# Refining a nanobody against a Streptomyces ATP-grasp target RiPP

An aspartate at the tip of a strand marks this site on the target, an ATP-grasp target RiPP from Streptomyces. Beyond it runs a short loop, and another strand offers exposed backbone and hydrophobic side chains.

Target sequence: MISHVTIDQRDVTYDPRAEQAALPVTIHHRDGVTQPSVLVMDPGQMELYAIQLEQAIAKRKASREAVVR

Starting nanobody: QVQLQESGGGLVQAGGSLKLSCTASGLISSIYYMGWFRQIARKKREFVASIFTSSGTTNYLDSVKGRFIISRDDAKNTLYLQMNSLKPEDTAVYYCAAIARPSSGSGIYVWSYWGQGTQVTVSS

The predicted pose of the binder on its target:
């Protein structure tokens, strides 16, 4: 039974022929078994998640600045 | 559906070289991504190198960059790992692995296919 997925500390690779990115991840099972894996993204997903991550970073910055004030 | 067989492991002195081979058989047209992992005693299995079967784009563990070269012979369905300037810390069981995709698509794909492993021992 899958417990969670973690992002590995390795670079994203891009395959220009398939136009896909591969993000290394690890699947963790409740019994402690792990499965090395990759999250594959197409160009639309890459662009969408870049925008959404920028939005999340902006929200984090705004929250930290509010605490200072 | 995919079978992987490693060879080429052995004992080598520090500073030496070894070349590992991995022959793929079965449903090999579905192989998208091939790579090498290693298991150092009492540690988790560690990524070493990978290659996309379509483009040949490679990726390496930082500690092996410049010393190890992954390559593939499409005609023989064989993956290679040329290991140069070997160090005692490279001592491990080396596994060939593959990701197969029956159709293109986004999502999470598991390194589902593994060889039996081949022992590499680097003596000082």
């Amino acid at each position: 039974m899958i417990s969670h997925v973690t992002i590995d500390q390795r670079d994203v690779t891009y395959d220009p022929r398939a136009e896909q990115a591969a993000l290394p991840v690890t699947i963790h099972h409740r019994d402690g078994v792990t499965q090395p894996s990759v999250l594959v993204m197409d160009p639309g997903q890459m662009e969408l998640y870049a925008i959404q991550l920028e939005q999340a970073i902006a929200k984090r910055k705004a929250s930290r600045e509010a605490v200072v004030r | 559906q995919v079978q992987l067989q490693e060879s080429g492991g052995g004992l080598v002195q520090a500073g030496g070289s070894l070349k590992l081979s991995c022959t793929a058989s079965g449903l090999i047209s579905s192989i998208y991504y091939m790579g090498w992992f290693r298991q150092i005693a009492r540690k988790k299995r560690e990524f070493v190198a990978s290659i996309f079967t379509s483009s040949g784009t490679t990726n390496y563990l930082d500690s092996v960059k410049g010393r190890f070269i992954i390559s593939r012979d499409d005609a023989k369905n064989t993956l290679y790992l040329q290991m140069n300037s070997l160090k005692p810390e490279d001592t491990a069981v080396y596994y060939c692995a593959a990701i197969a995709r029956p159709s293109s698509g986004s999502g999470i794909y598991v390194w589902s296919y593994w060889g039996q492993g081949t022992q590499v021992t680097v003596s000082s």

All structures and binding effects here are model predictions, not experimental findings. Numbering is sequential along each chain, with no antibody scheme applied.

Initially, the binder's CDR2 meets that aspartate, Asp15, while CDR3 pairs with the backbone of target Pro36, Val38 and Val40. Each round mutates the running best, beginning with this design.

## Round 1: Y32E and S106N

Binder Tyr32 in CDR1 grazes target Asp15, Gln20 and Val40, while Ser106 in CDR3 hydrogen-bonds to target Gln45. What is the verdict on Y32E with S106N?

Prediction: Highly detrimental. No reliable pose emerges. Glutamate may be repelled by Asp15, or asparagine may crowd the loop.

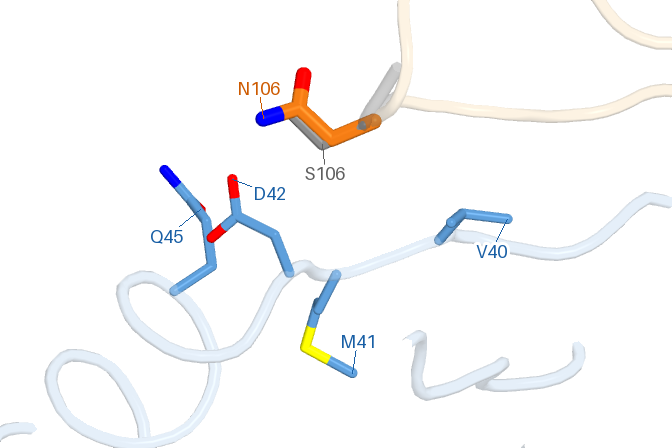
S106N near target Val40, Asp42 and Gln45, with the old side chain gray, the new one orange and target residues blue. Each close-up shows one of several predicted models, with close polar atoms joined by dashes; a bond that most other predictions lack is treated as absent in the text.

## Round 2: F52E and S106T

Binder Phe52 in CDR2 rests against target Thr13, Asp15 and Ala22, and Ser106 bonds to Gln45. Does F52E with S106T sacrifice binding strength?

Prediction: Yes, a great deal. The binder cannot be placed confidently. Trading a ring for a negative charge beside Asp15 is a plausible cause, though branched threonine may contribute.

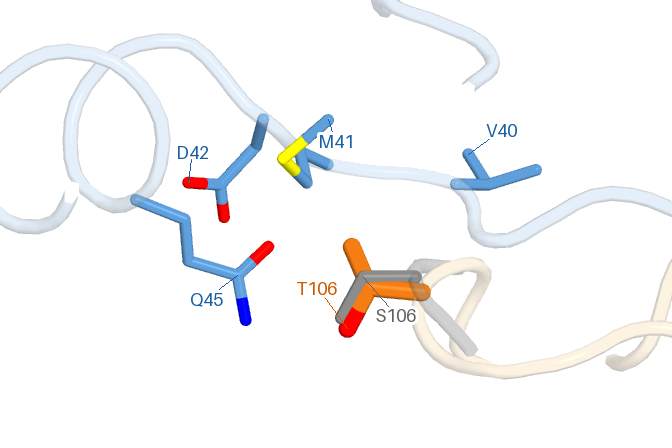
S106T near target Val40, Met41 and Gln45.

## Round 3: Y32H and S54A

Binder Tyr32 makes only glancing contacts, whereas Ser54 in CDR2 hydrogen-bonds to target Asp15. Would Y32H with S54A make the binder better?

Prediction: Probably not; it looks worse. His32 has no lasting contact, Ala54 merely brushes target Arg17, and binder Tyr33 loses target Thr13 and Val38. Removing the hydroxyl that serves Asp15 may explain part of this.

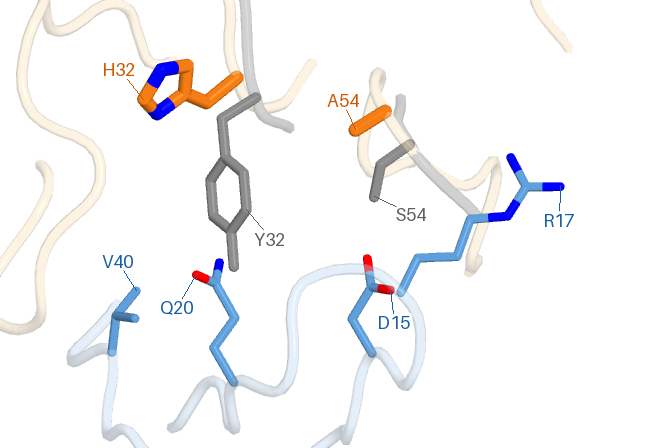
S54A and Y32H with target Asp15, Arg17, Gln20 and Val40.

## Round 4: N59F and S106D

Binder Asn59 in CDR2 leans on target Thr13, and Ser106 bonds to Gln45. Does the N59F, S106D variant bind less or more avidly than the running best?

Prediction: Far less avidly. Its placement is uncertain. A ring may be too bulky beside Thr13, or aspartate may sit badly near Gln45.

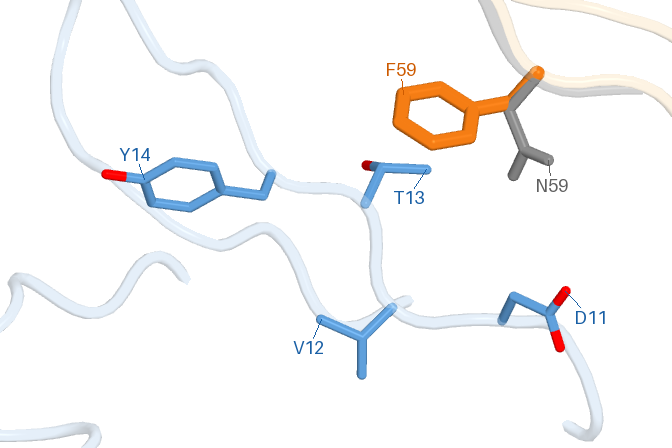
N59F overlaid on the earlier pose, near target Asp11 and Thr13.

## Round 5: N59Q, S106R and W111Q

Binder Asn59 touches target Thr13, and Ser106 bonds to Gln45. Trp111 in CDR3 pairs with Pro36's backbone and covers Pro36 and Ser37. With N59Q, S106R and W111Q, would the complex be more or less stable?

Prediction: Much less stable. No convincing pose appears. Glutamine probably covers proline poorly, but any of these mutations could be responsible.

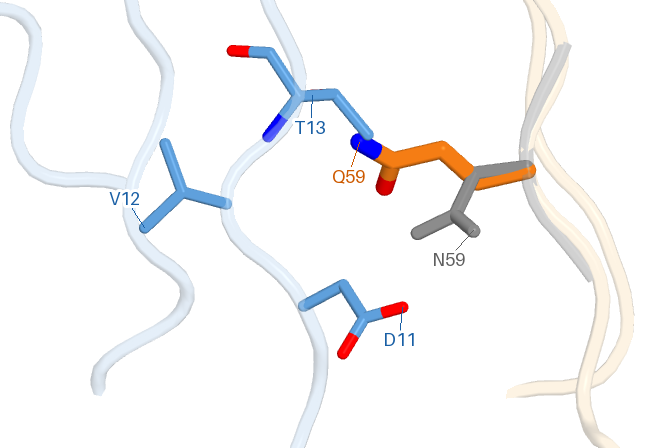
N59Q overlaid on the earlier pose, near target Asp11, Val12 and Thr13.

## Round 6: V110T and W111F

In CDR3, binder Val110 sits against target Gln35, and Trp111 lies over Pro36 and Ser37. What is the verdict on V110T with W111F?

Prediction: Beneficial, and this becomes the running best. Thr110 keeps Gln35 and adds a hydrogen bond to Ser37. Phe111 leaves Ser37 but retains its packing and backbone bond with Pro36. The hydrogen bond to target Thr13 passes from binder Tyr33 to Asn59. Threonine plausibly helps by adding a hydroxyl to valine's shape, though neither mutation is tested alone.

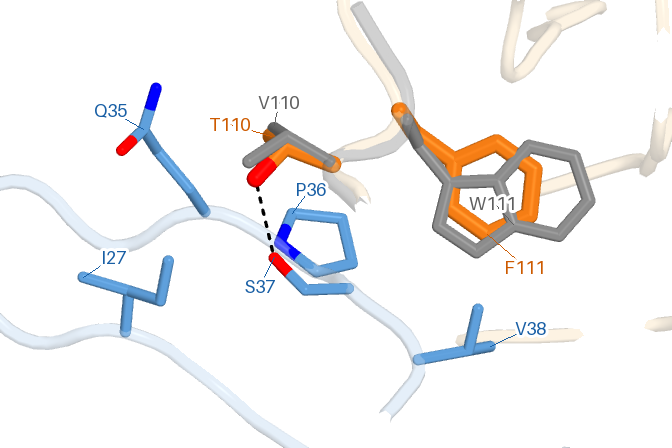
V110T and W111F along target Gln35, Pro36 and Ser37.

## Round 7: S55K and G105I

Binder Ser55 in CDR2 hydrogen-bonds to target Asp15, while Gly105 in CDR3 skims Gln20 and Val40. Does S55K with G105I sacrifice binding strength?

Prediction: Yes, strength is sacrificed. Neither new residue holds a contact, and binder Ser54 and Asn59 lose bonds to target Arg17 and Thr13, respectively. Despite its favorable charge, lysine may be too long to replace serine beside Asp15; isoleucine may also restrict CDR3.

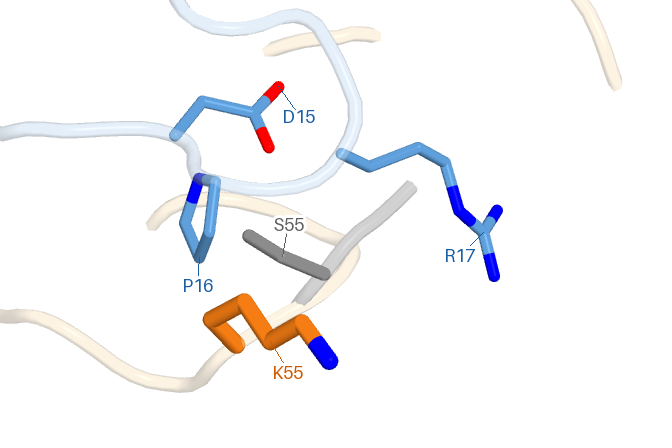
S55K beside target Asp15, Pro16 and Arg17.

## Round 8: Y109R and F111W

Binder Tyr109 in CDR3 pairs with target Val38's backbone and packs against Val40, while Phe111 holds Pro36. Would Y109R with F111W make the binder better?

Prediction: Probably not; it looks far worse. Both positions keep their contacts and Trp111 regains Ser37, but binder Tyr32 loses target Val40 and binder Arg101 loses its bond to Gln20. These shifts hardly explain so large a drop. Arginine may suit the hydrophobic valine less well than tyrosine does.

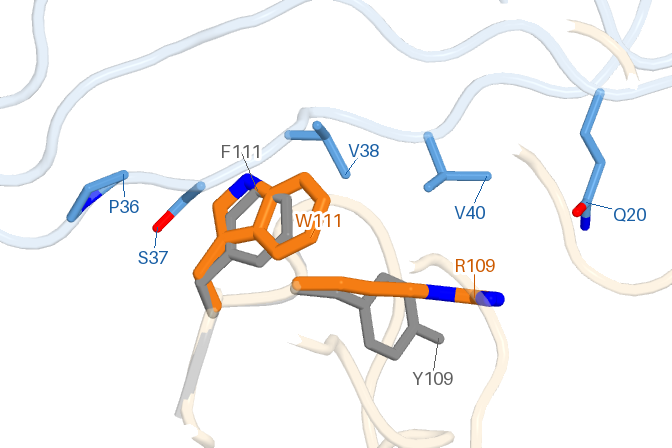
Y109R and F111W along target Pro36, Val38 and Val40.

## Round 9: S106G

Binder Ser106 still hydrogen-bonds to target Gln45. Does the S106G variant bind less or more avidly than the running best?

Prediction: More avidly, so it is carried forward. Gly106 gives up the bond and only grazes Val40 and Gln45, so contacts do not explain the gain. The loop may prefer glycine's small size or backbone freedom.

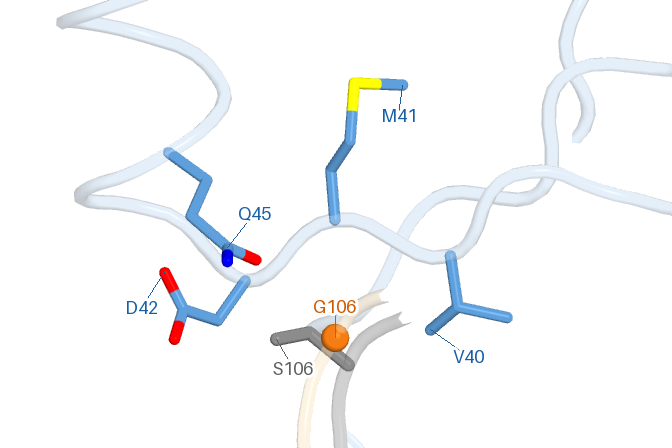
S106G near target Val40, Asp42 and Gln45.

## Round 10: G106D

Binder Gly106 lightly touches target Val40 and Gln45. With G106D, would the complex be more or less stable?

Prediction: Much less stable. This mutation alone leaves no dependable pose. Since every residue larger than serine tried here accompanies a steep decline, crowding or backbone strain seems a more general explanation than charge.

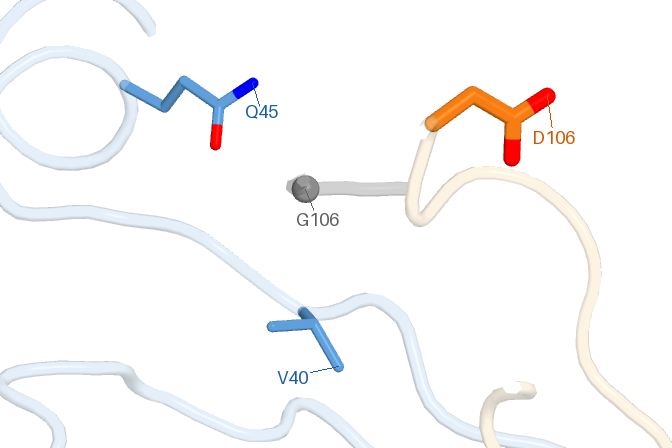
G106D overlaid on the earlier pose, near target Val40 and Gln45.

## Round 11: S55A, G106E and I108R

Binder Ser55 bonds to target Asp15, Gly106 skims Val40 and Gln45, and Ile108 in CDR3 nestles against Ile27 and Leu39. What is the verdict on S55A, G106E and I108R together?

Prediction: Highly detrimental. The pose becomes unreliable. Each mutation is suspect, removing a hydroxyl, enlarging position 106 or putting charge against a hydrophobic patch.

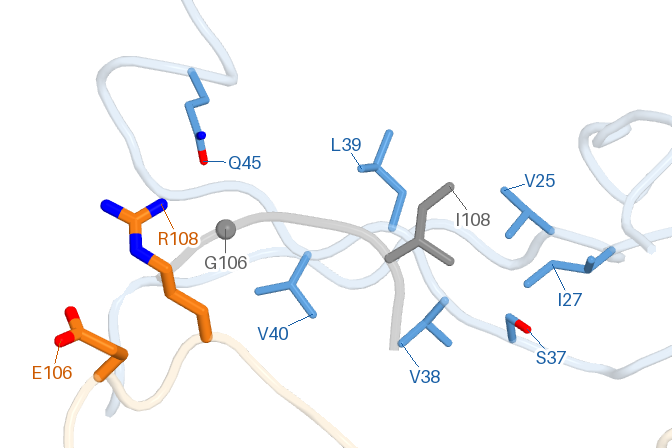
I108R and G106E overlaid on the earlier pose, near target Ile27, Leu39, Val40 and Gln45.

## Round 12: S54D

Binder Ser54 hydrogen-bonds to target Asp15. Does S54D sacrifice binding strength?

Prediction: Yes, severely. Asp54 has a backbone bond to target Arg17 but none to Asp15, which binder Ser55 also releases. At target Gln20, binder Tyr32 gains a bond and Ser104 loses one. Losing the hydroxyl probably hurts, compounded by repulsion between the aspartates.

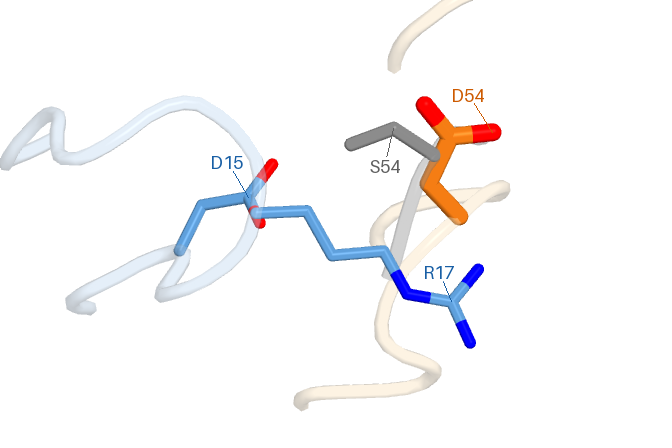
S54D beside target Asp15 and Arg17.

## Round 13: F52N

Binder Phe52 packs against target Thr13, Asp15 and Ala22. Would F52N make the binder better?

Prediction: Probably not; it looks far worse. No trustworthy pose remains. As with glutamate earlier, a smaller polar side chain seems unable to replace the ring's broad surface.

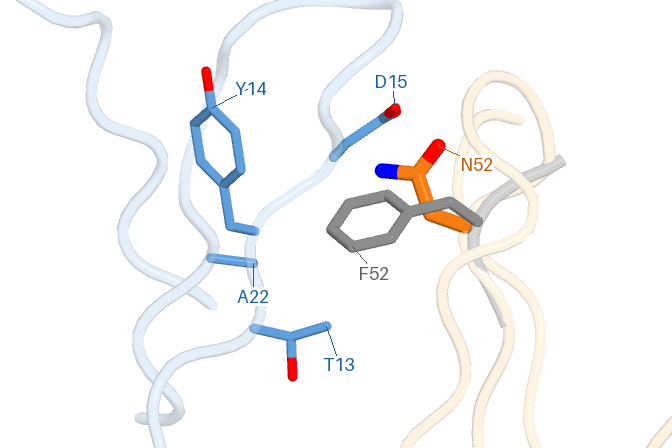
F52N overlaid on the earlier pose, near target Thr13, Asp15 and Ala22.

## Round 14: S54Y

Binder Ser54 offers its hydroxyl to target Asp15. Does the S54Y variant bind less or more avidly than the running best?

Prediction: Far less avidly. Tyr54 bonds only through its backbone, to target Arg17, and binder Ser104 loses Gln20. Tyrosine's hydroxyl probably sits too far out. Taken with alanine and aspartate, this suggests the position needs a short hydrogen-bond donor.

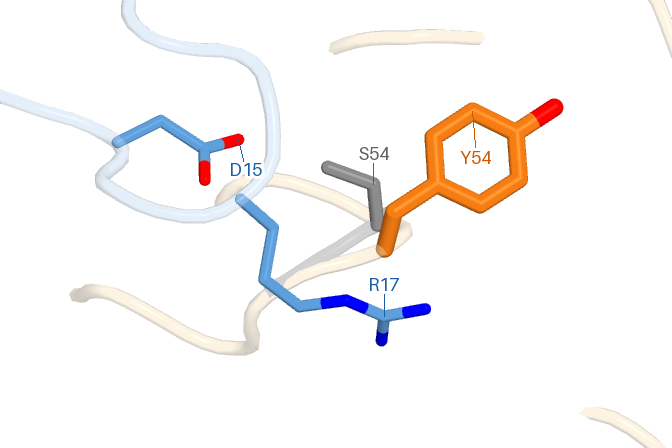
S54Y beside target Asp15 and Arg17.

## Round 15: Y32P, F52W and P102F

Binder Tyr32 now rests on target Val40, Phe52 covers Thr13, Asp15 and Ala22, and Pro102 in CDR3 has no steady partner. With Y32P, F52W and P102F, would the complex be more or less stable?

Prediction: More stable, making this the running best. Trp52 hydrogen-bonds to Thr13 and spreads across Asp15, Ala18 and Gln20 through Ala22. Phe102 covers Val38 and Val40, while Pro32 makes no lasting contact. Binder Ile99 loses target Val38, and Arg101 and Ser104 lose their bonds to Gln20. Broader aromatic packing plausibly outweighs these losses, though no single mutation can be credited.

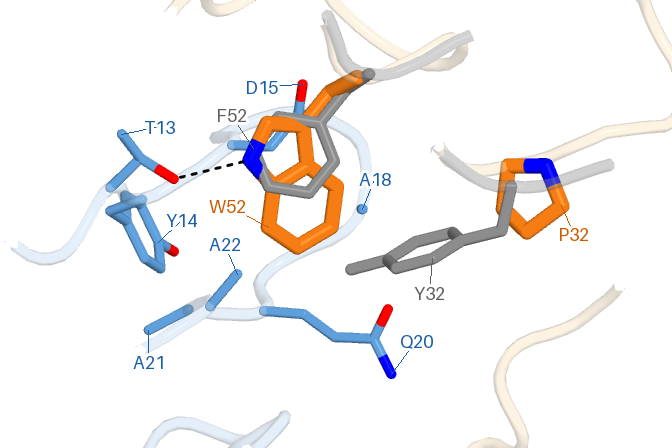
F52W and Y32P with target Thr13, Asp15, Ala18, Gln20 and Ala22.

## Round 16: S103H

Binder Ser103 in CDR3 bonds through its backbone to target Gln20. What is the verdict on S103H?

Prediction: Neutral, so the running best stays. His103 only brushes Gln20, and binder Ser54 loses its backbone bond to target Arg17. These bonds apparently contribute little.

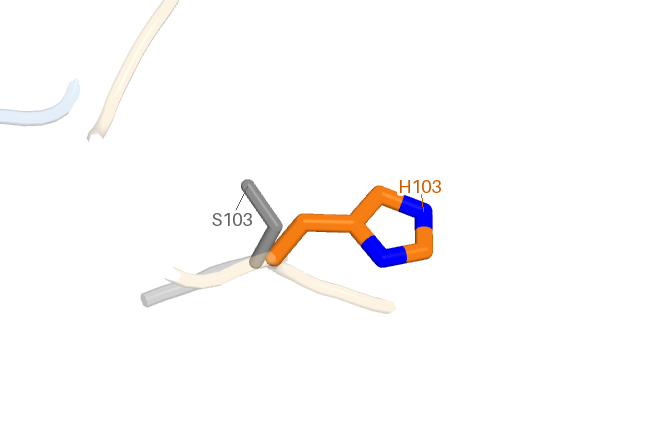
S103H, with no target residue close enough to draw.

## Round 17: G56K, N59M and T110Q

In CDR2, binder Gly56 grazes target Asp15, and Asn59 touches Arg10 and Thr13 while bonding to Asp11's backbone. Thr110 meets Gln35 and bonds to Ser37. Do G56K, N59M and T110Q sacrifice binding strength?

Prediction: Yes, heavily. Lys56 finds no steady partner. Met59 gains target Pro24 and Gln110 gains Ile27, but the Asp11 and Ser37 bonds vanish, and CDR2 loosens its hold on Ala18. The added packing seemingly cannot replace well-placed polar contacts.

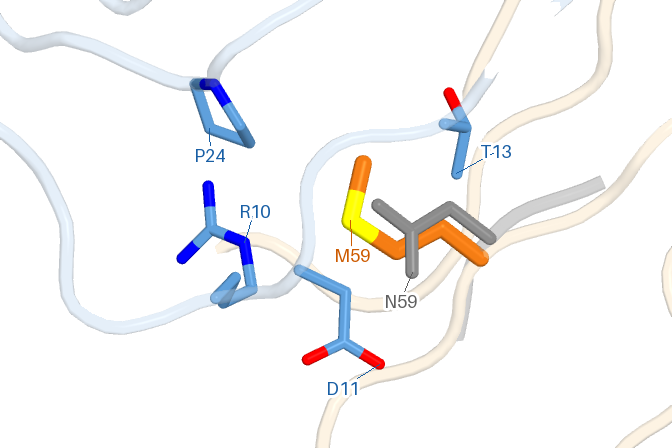
N59M near target Arg10, Asp11, Thr13 and Pro24.

## Round 18: G56S, S103R and G107E

Binder Gly56 skims target Asp15, while Ser103 and Gly107 in CDR3 bond through their backbones to Gln20 and Val40, respectively. Would G56S, S103R and G107E make the binder better?

Prediction: Probably not; it looks unchanged, and the running best stays. Ser56 and Arg103 make only glancing contacts, and Glu107 keeps the Val40 pairing. Binder Gly105 and Gly106 gain backbone bonds around target Val40, Asp42 and Gln45, without evident benefit. The new side chains probably lie outside the tightly packed interface.

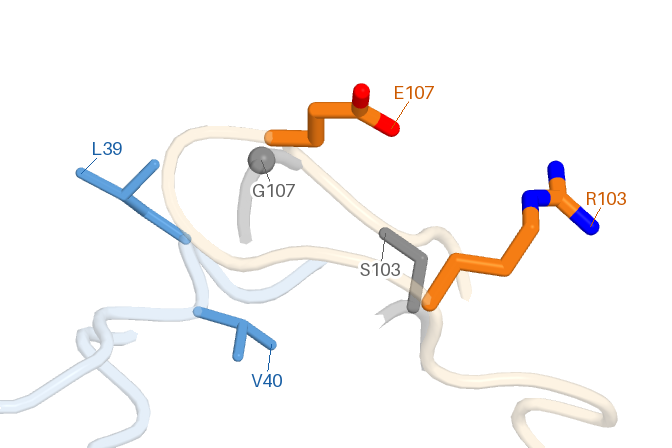
G107E and S103R with target Leu39 and Val40.

## What this target wants

The best design comes from round 15 and carries Y32P, F52W, P102F, S106G, V110T and W111F. It has a confidently modelled interface and is predicted to bind far better than the start.

Final sequence: QVQLQESGGGLVQAGGSLKLSCTASGLISSIPYMGWFRQIARKKREFVASIWTSSGTTNYLDSVKGRFIISRDDAKNTLYLQMNSLKPEDTAVYYCAAIARFSSGGGIYTFSYWGQGTQVTVSS

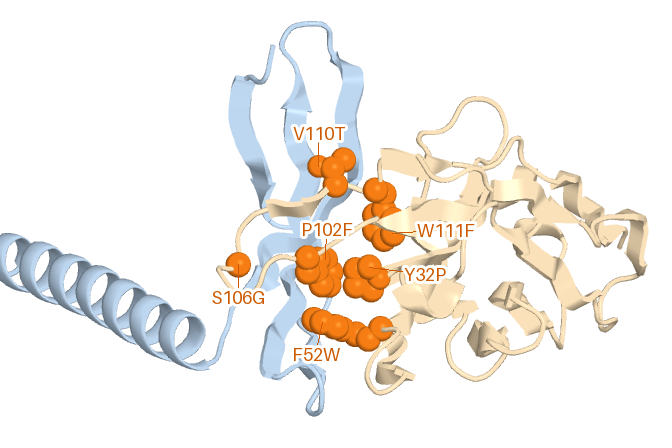
The final complex, with the target pale blue, the binder pale orange and changed side chains as orange spheres.

Around target Asp15, the predictions favor a large aromatic at binder position 52 and short hydroxyl side chains at 54 and 55. Asn59 supplies a compact polar link to target Asp11.

Along target Pro36 to Val40, they favor backbone pairing through binder positions 107, 109 and 111, with rings at 102, 109 and 111 covering the valines and proline. Hydrophobic Ile108 suits target Ile27 and Leu39, Thr110 serves Ser37, and glycine is preferred at 106. Many of these preferences rest on combined mutations.

Positions 103 and 107 appear tolerant. The predictions argue most clearly against small polar residues at 52, acidic or bulky ones at 54, and anything larger than serine at 106, and more tentatively against arginine facing the target's hydrophobic side chains.